Substitutions in an antibody Fv against a ketosteroid isomerase-like protein

The target was a ketosteroid isomerase-like protein from Crossiella: MTNRAPSTLEMVQRLLTRFGAQDAAGIAQLFHPDAQCHSSEIPGDPWPVRSQGRREIEAFFLALFHRLEFHAVTVRKVLVDGDDAVVFGGGRYRATGTGRVFAQDFAVSLSVRAGLIQEYRVVEDTLAISMALGRAYPIY

The starting Fv, numbered sequentially along each chain, was: VH: QVQLVQSGAEVKKPGASVKVSCKASGYTFTDQFLHWVRQAPGQGLEWMGYILPRSGATKYNEKFRGKATMTSDTSASTAYMELSSLRSDDTAVYYCARIGLSRYGADYWGQGTTVTVSS VL: DIVMTQSPSTLSASVGDRVTITCKASQDISDELAWYQQKPGKAPKLLISDASSLESGVPSRFSGSGSGTEFTLTISSLQPDDFATYFCQQVYDSPRTFGQGTKLEIK

Structure prediction before any mutation:
Amino acid sequence: MTNRAPSTLEMVQRLLTRFGAQDAAGIAQLFHPDAQCHSSEIPGDPWPVRSQGRREIEAFFLALFHRLEFHAVTVRKVLVDGDDAVVFGGGRYRATGTGRVFAQDFAVSLSVRAGLIQEYRVVEDTLAISMALGRAYPIY
Amino acid sequence: QVQLVQSGAEVKKPGASVKVSCKASGYTFTDQFLHWVRQAPGQGLEWMGYILPRSGATKYNEKFRGKATMTSDTSASTAYMELSSLRSDDTAVYYCARIGLSRYGADYWGQGTTVTVSS
Amino acid sequence: DIVMTQSPSTLSASVGDRVTITCKASQDISDELAWYQQKPGKAPKLLISDASSLESGVPSRFSGSGSGTEFTLTISSLQPDDFATYFCQQVYDSPRTFGQGTKLEIK
């Protein structure tokens, strides 16, 4: 029996469970104290593109859960290669500040070492998000 | 055997810059965070920031924002810290240190680089 | 930032003494605290990780204890080699912060 270091797939599972529970503090505990969390630059929005260390990462997820409601969000594929994982998914969202609804696909890349996330990067539909937040002007 | 070897002592005038190197061996340089710590003469240890060599990601102690620039060259297994616009109170020993993967103390340290800024 | 406060700042002791150095954190840091020893002109040396886990090659007279906000480093029987400055560091979050140090001097 071993409860030492969780596998990369177990770390993905823990992240997804805590995300579904909107547990920002619990999410932050999955990260190395020096970890980097990268998000996509949202046009016209001062949304942080980099959160570094547990305090900033917790704040990033707290802000995320405050600004967006998550509807029918699903994970469609998890690819694991050693210490790295990529999570593909998508869903529907509502921006709480504007009431606007949008859909997107996303990818999340994780780098895990010794059972802790060192780097997290999310790739998203930044135009859809920006328009939903009321930041971008239409340029059709 | 893990080893961090830093560049030699530097004497600089106010307003100049200096670039300290830290060459790593004995481990996978890209796997682990590398921290910079300074120690002014007769003073304690002061955390300056870190780099993750795999991606070049950095974080700076706010006190050193704009003063220090941390970079790395993964092909040479070497980290760098540049200090700009030097002042006499930048006189210190500067250390690089490797951070453990699952226990987060600095388990290996460079020998230190003395930077002296004299007017 | 998490503030680390060490006491005492200076400690005078004799060979054979039992000494205790304390470190207090401004918030709960669980057991994520490291202790370092530094001799003049040398880099710090990691003694203890996770508040109580002795690093390889460190003599067993060194021990650490504590969790939450209060931590201690104990040397059970001081040896001549132990006269140095000791630092705690919280390793819970970034920015990492050090205590101000405790200089252990020969009486």
């Amino acid at each position: 029996m071993t409860n030492r270091a969780p596998s990369t797939l177990e770390m993905v599972q823990r992240l997804l469970t805590r995300f579904g529970a909107q547990d920002a503090a619990g999410i932050a505990q999955l990260f190395h104290p020096d970890a980097q969390c990268h998000s996509s630059e949202i046009p016209g929005d001062p949304w942080p593109v980099r959160s570094q260390g547990r305090r900033e990462i917790e704040a990033f997820f707290l802000a995320l859960f405050h600004r967006l409601e998550f509807h029918a969000v699903t994970v469609r594929k998890v690819l694991v290669d050693g210490d790295d994982a990529v999570v593909f998914g998508g869903g529907r969202y509502r921006a709480t500040g504007t009431g606007r609804v949008f859909a997107q696909d996303f990818a999340v890349s994780l780098s895990v070492r010794a059972g802790l996330i060192q780097e997290y990067r999310v790739v998203e539909d930044t135009l859809a998000i920006s328009m939903a937040l009321g930041r971008a002007y239409p340029i059709y | 055997q893990v080893q961090l070897v830093q560049s030699g002592a530097e004497v600089k005038k106010p307003g100049a810059s200096v670039k300290v190197s830290c060459k790593a061996s004995g481990y996978t340089f890209t796997d682990q965070f590398l921290h910079w710590v300074r120690q002014a003469p007769g003073q304690g240890l002061e955390w300056m920031g870190y780099i993750l060599p795999r991606s070049g990601a950095t974080k700076y102690n706010e006190k050193f924002r704009g003063k220090a620039t941390m970079t790395s060259d993964t092909s040479a297994s070497t980290a760098y810290m540049e200090l700009s616009s030097l002042r006499s109170d930048d006189t210190a020993v500067y250390y690089c240190a490797r951070i453990g993967l699952s226990r987060y103390g600095a388990d290996y340290w460079g020998q230190g680089t003395t930077v002296t800024v004299s007017s | 930032d998490i503030v680390m406060t060490q006491s005492p700042s200076t400690l005078s002791a004799s060979v054979g003494d039992r000494v205790t150095i304390t470190c207090k954190a401004s918030q709960d840091i669980s057991d994520e605290l490291a202790w370092y020893q530094q001799k003049p002109g040398k880099a710090p040396k990691l003694l203890i990780s996770d508040a109580s886990s002795l690093e390889s090659g460190v003599p067993s007279r060194f021990s650490g204890s504590g969790s939450g906000t209060e931590f201690t480093l104990t040397i059970s029987s001081l040896q001549p080699d132990d006269f140095a400055t000791y630092f705690c560091q919280q390793v819970y979050d970034s920015p990492r912060t050090f205590g101000q140090g405790t200089k252990l001097e020969i009486k």

All structures and binding effects here were computed predictions rather than measurements.

The first step was heavy-chain R54→L, and scoring suggested much poorer binding. This CDR-H2 arginine had formed a salt bridge with target E119 and a hydrogen bond with target Q118, despite lying near the like charge of target R113. Leucine could supply neither bond, which may explain why the variant could not be placed reliably on the target.

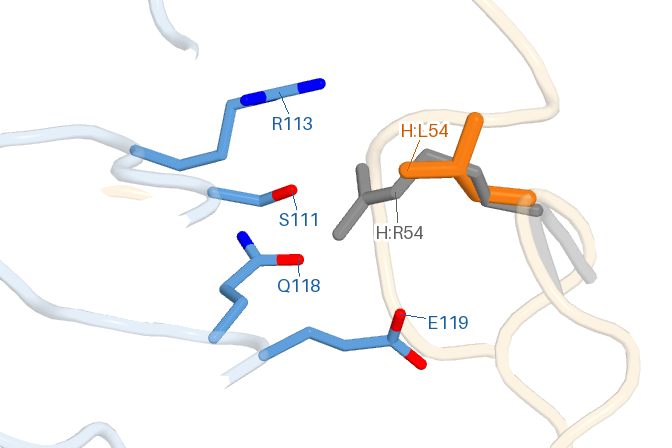
Heavy-chain R54→L, with the old side chain in gray, the new in orange, and target S111, R113, Q118 and E119 in blue. Each close-up shows one of several predicted models, with close polar atoms joined by dashes; only those that persist from model to model count as bonds in the text.

The light-chain R96→N variant was expected to bind far more weakly than the working design, still the starting Fv. From CDR-L3, R96 had made a salt bridge with target D34. The shorter, neutral asparagine could not reproduce that pairing, and no dependable complex emerged.

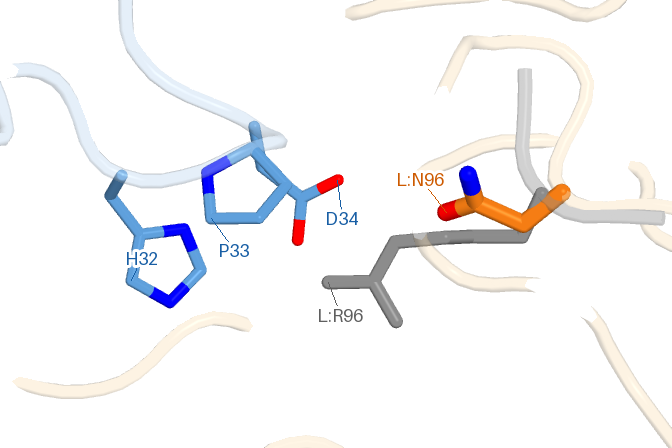
Light-chain R96→N, overlaid on the earlier pose, with target H32, P33 and D34.

Heavy-chain L101→W was flagged for a possible large loss of affinity. The CDR-H3 leucine had rested against target R113. With tryptophan the binding mode became uncertain, perhaps because the rigid indole needed more room than the site offered.

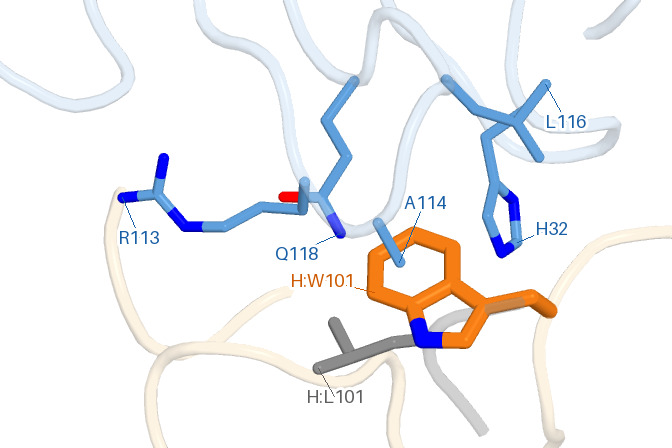
Heavy-chain L101→W, with target H32, R113, A114, L116 and Q118.

Scoring light-chain R96→L pointed to much poorer binding. Leucine removed the charge facing target D34 and left no convincing bound arrangement. Since polar and hydrophobic replacements had fared alike, the position probably depended on arginine's charge and reach.

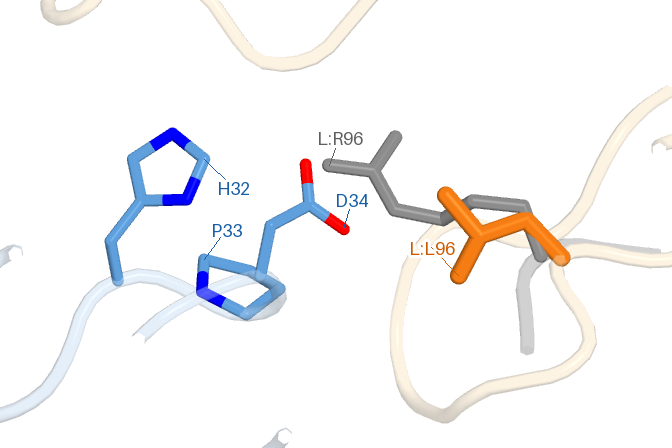
Light-chain R96→L, overlaid on the earlier pose, with target H32, P33 and D34.

The heavy-chain D31→N variant was predicted to bind far less well than the working design. In CDR-H1, D31 had formed a salt bridge with target R113, while its backbone hydrogen-bonded to target Q118. Asparagine nearly preserved the shape, yet the model lost its defined placement, implicating the negative charge.

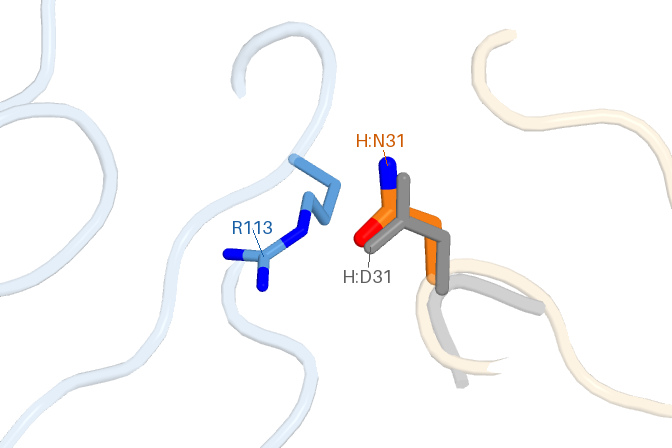
Heavy-chain D31→N, with target R113.

Heavy-chain S55→A raised a flag for a possible steep drop in affinity. The CDR-H2 serine had hydrogen-bonded to target E119. Alanine lacked only the hydroxyl but gave no trustworthy complex, suggesting that this small polar contact mattered.

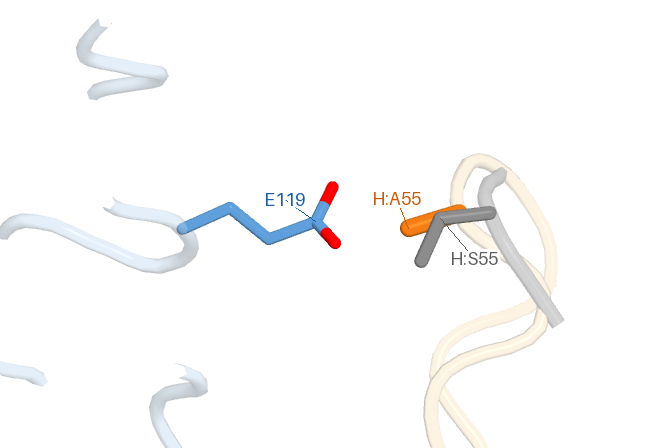
Heavy-chain S55→A, overlaid on the earlier pose, with target E119.

For light-chain D93→Y, scoring suggested much weaker binding. The CDR-L3 aspartate had hydrogen-bonded to the backbone of target R54 and R55. A carboxylate suits exposed amides at the start of a helix, where a bulky ring may have fitted poorly. The variant's placement was unresolved, and the starting Fv remained the working design.

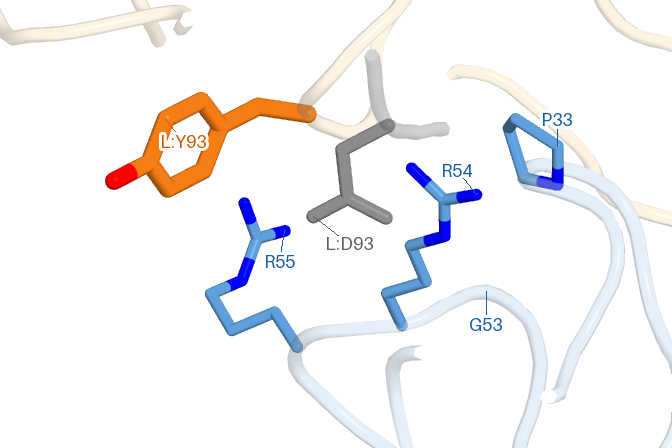
Light-chain D93→Y, overlaid on the earlier pose, with target P33, G53, R54 and R55.

The heavy-chain Y104→G variant was expected to bind more strongly than the working design. The CDR-H3 tyrosine had lain against target H32, P33 and L116, whereas glycine only grazed P33. Elsewhere, light-chain E32 gained a salt bridge with target R55, and light-chain R96 a hydrogen bond to the target P33 backbone, although heavy-chain K59 lost its bond to the target Q52 backbone. Removing the ring may have let the light chain settle closer. The substitution was carried forward.

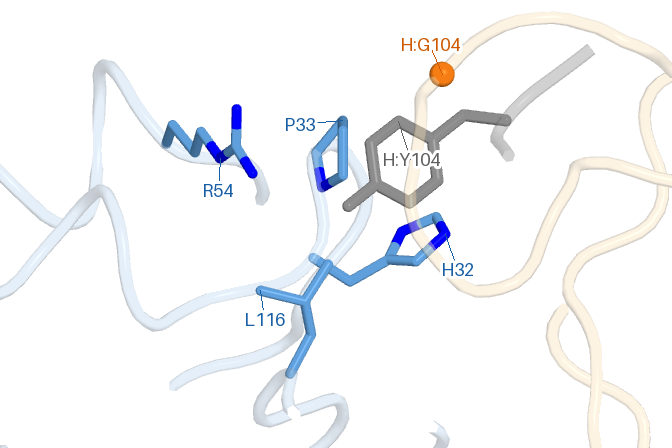
Heavy-chain Y104→G, with target H32, P33, R54 and L116.

Light-chain V91→I was flagged for a possible large affinity loss. The CDR-L3 valine had only brushed target P33, yet adding a methylene group left the complex poorly defined. That faint contact did not explain the result.

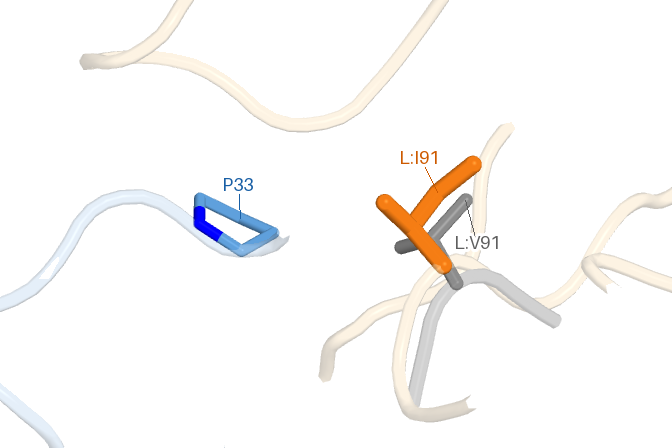
Light-chain V91→I, overlaid on the earlier pose, with target P33.

Scoring heavy-chain F33→W indicated much poorer predicted binding. The CDR-H1 phenylalanine had nestled against target H32, D34 and Q118. Tryptophan yielded no reliable arrangement, possibly because its larger ring crowded the polar contacts around target D34.

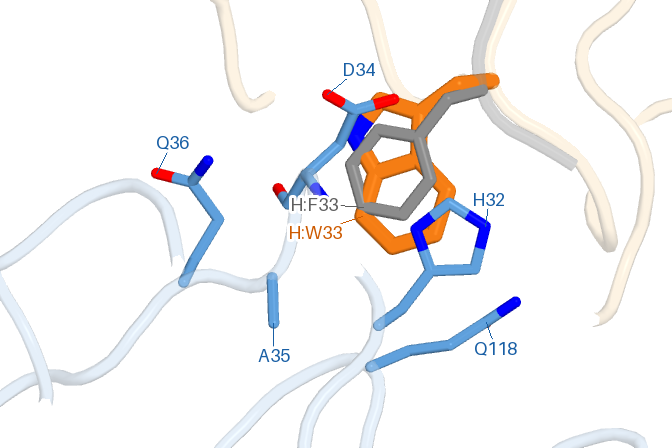
Heavy-chain F33→W, with target H32, D34, A35, Q36 and Q118.

The heavy-chain S102→R variant was predicted to bind more tightly than the working design. The CDR-H3 serine had scarcely reached target A114 and L116. Arginine lay against A114 and hydrogen-bonded to its backbone, so the benefit probably came from length and hydrogen-bond donors, with no charge pairing evident. It joined heavy-chain G104 in the working design.

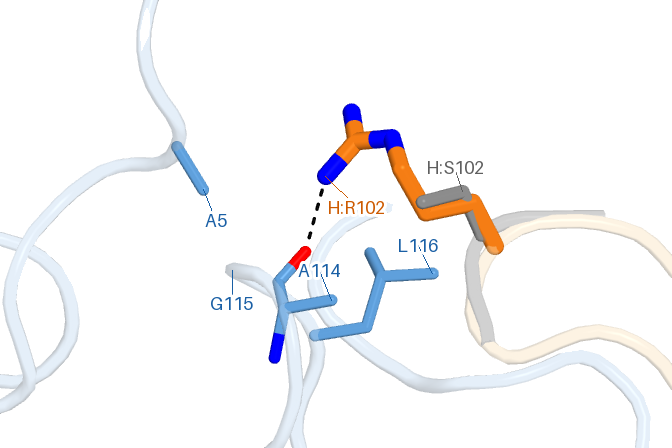
Heavy-chain S102→R, with target A5, A114, G115 and L116.

Light-chain Y92→K drew a flag for a possible large fall in affinity. In the working design, this CDR-L3 tyrosine had leaned on target R55 and hydrogen-bonded to it. Lysine kept no consistent target contact, perhaps repelled by that arginine. Heavy-chain D31 also lost its packing against target R113, and heavy-chain R54 its hydrogen bond to target Q118. Tyrosine was retained.

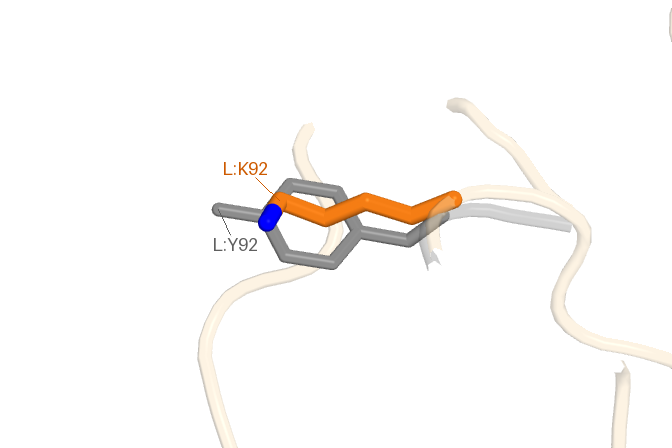
Light-chain Y92→K, with the old binder overlaid on the new pose and no target residue near enough to draw.

Scoring heavy-chain I99→Q suggested much poorer binding. The CDR-H3 isoleucine had made only glancing contact with target H32 and D34. Glutamine hydrogen-bonded to D34, and the heavy-chain L101 backbone gained a bond to target H32. However, heavy-chain H35 and Y50 lost their hydrogen bonds to target D34, and heavy-chain F33 lost its packing against target Q118. The new donor apparently disrupted a more valuable network and was not kept.

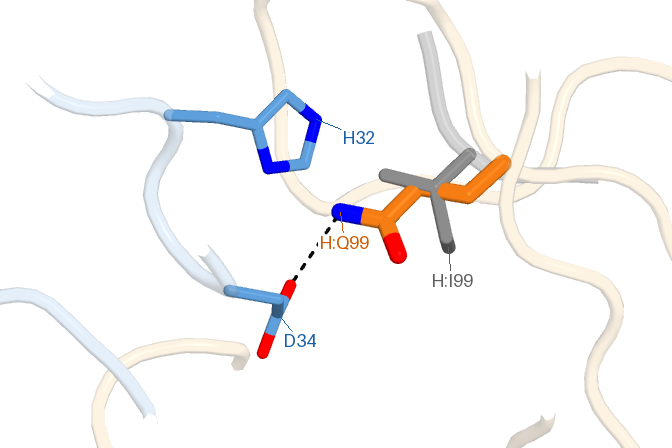
Heavy-chain I99→Q, with target H32 and D34.

The heavy-chain R102→T variant was expected to bind far more weakly than the working design. It gave up the arginine's packing and hydrogen bond at target A114 and could not be positioned with confidence. Because the similarly short serine had supported a complex, threonine's branched side chain may also have disturbed the loop. Arginine stayed.

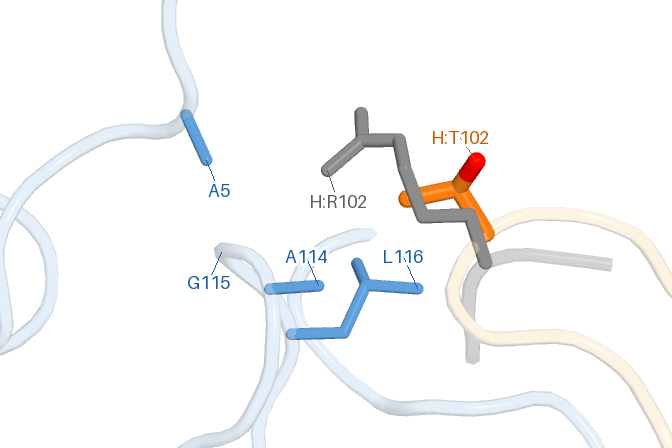
Heavy-chain R102→T, overlaid on the earlier pose, with target A5, A114, G115 and L116.

Heavy-chain H35→D was flagged for a possible severe loss of affinity. The CDR-H1 histidine had hydrogen-bonded to target D34. Aspartate would have set one carboxylate against another, a likely reason that no credible complex was found.

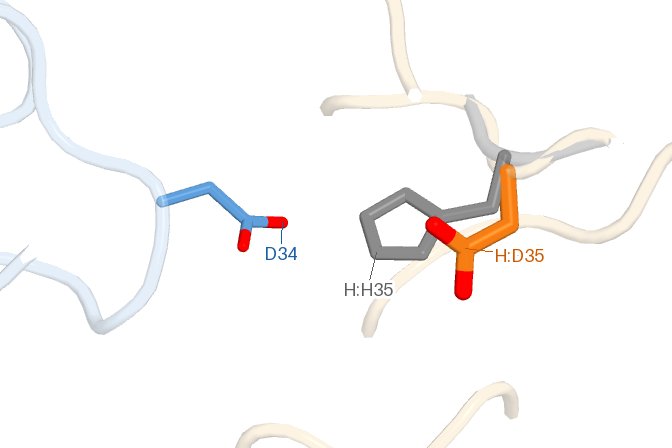
Heavy-chain H35→D, overlaid on the earlier pose, with target D34.

Scoring light-chain P95→K suggested better binding. Neither residue at this CDR-L3 position made lasting contact with the target. Heavy-chain K59 regained its hydrogen bond to the target Q52 backbone, while light-chain D93 lost packing against target R55 and light-chain R96 lost its bond to the target P33 backbone. These exchanges did not clearly explain the gain, although removing proline may have relaxed the loop. The substitution was kept.

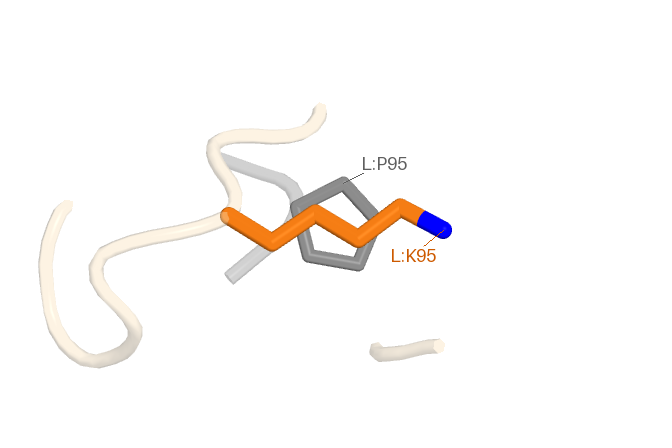
Light-chain P95→K, with no target residue near enough to draw.

The best design combined heavy-chain Y104→G and S102→R with light-chain P95→K. Its interface was modeled with confidence, and its predicted binding was far better than that of the starting Fv.

Its sequence was: VH: QVQLVQSGAEVKKPGASVKVSCKASGYTFTDQFLHWVRQAPGQGLEWMGYILPRSGATKYNEKFRGKATMTSDTSASTAYMELSSLRSDDTAVYYCARIGLRRGGADYWGQGTTVTVSS VL: DIVMTQSPSTLSASVGDRVTITCKASQDISDELAWYQQKPGKAPKLLISDASSLESGVPSRFSGSGSGTEFTLTISSLQPDDFATYFCQQVYDSKRTFGQGTKLEIK

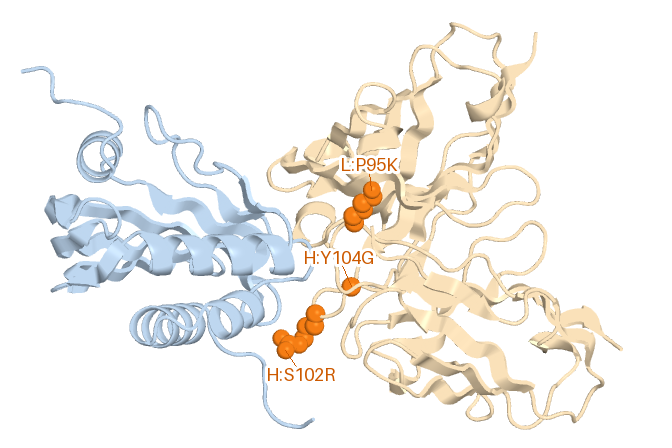
The final complex, with the target in pale blue, the binder in pale orange, and side chains differing from the start as orange spheres.

Overall, the predictions favored surrounding target D34 with a long cation at light-chain 96, histidine at heavy-chain 35 and a phenyl ring at heavy-chain 33, alongside the untested heavy-chain Y50. Near target R113, Q118 and E119, they favored an acid at heavy-chain 31, a small hydroxyl at heavy-chain 55 and arginine at heavy-chain 54, although that arginine's salt bridge was absent from the final model. The target helix bearing R54 and R55 was met by light-chain E32 and Y92, with aspartate preferred to tyrosine at light-chain 93. The target A114 loop suited leucine at heavy-chain 101 and a long hydrogen-bond donor at heavy-chain 102.

The predictions also favored glycine at heavy-chain 104 and lysine at light-chain 95, probably through indirect effects. They argued against neutralizing salt-bridge partners, introducing like charges beside target D34 or R55, adding a competing donor at heavy-chain 99, and enlarging heavy-chain 33, heavy-chain 101 or light-chain 91.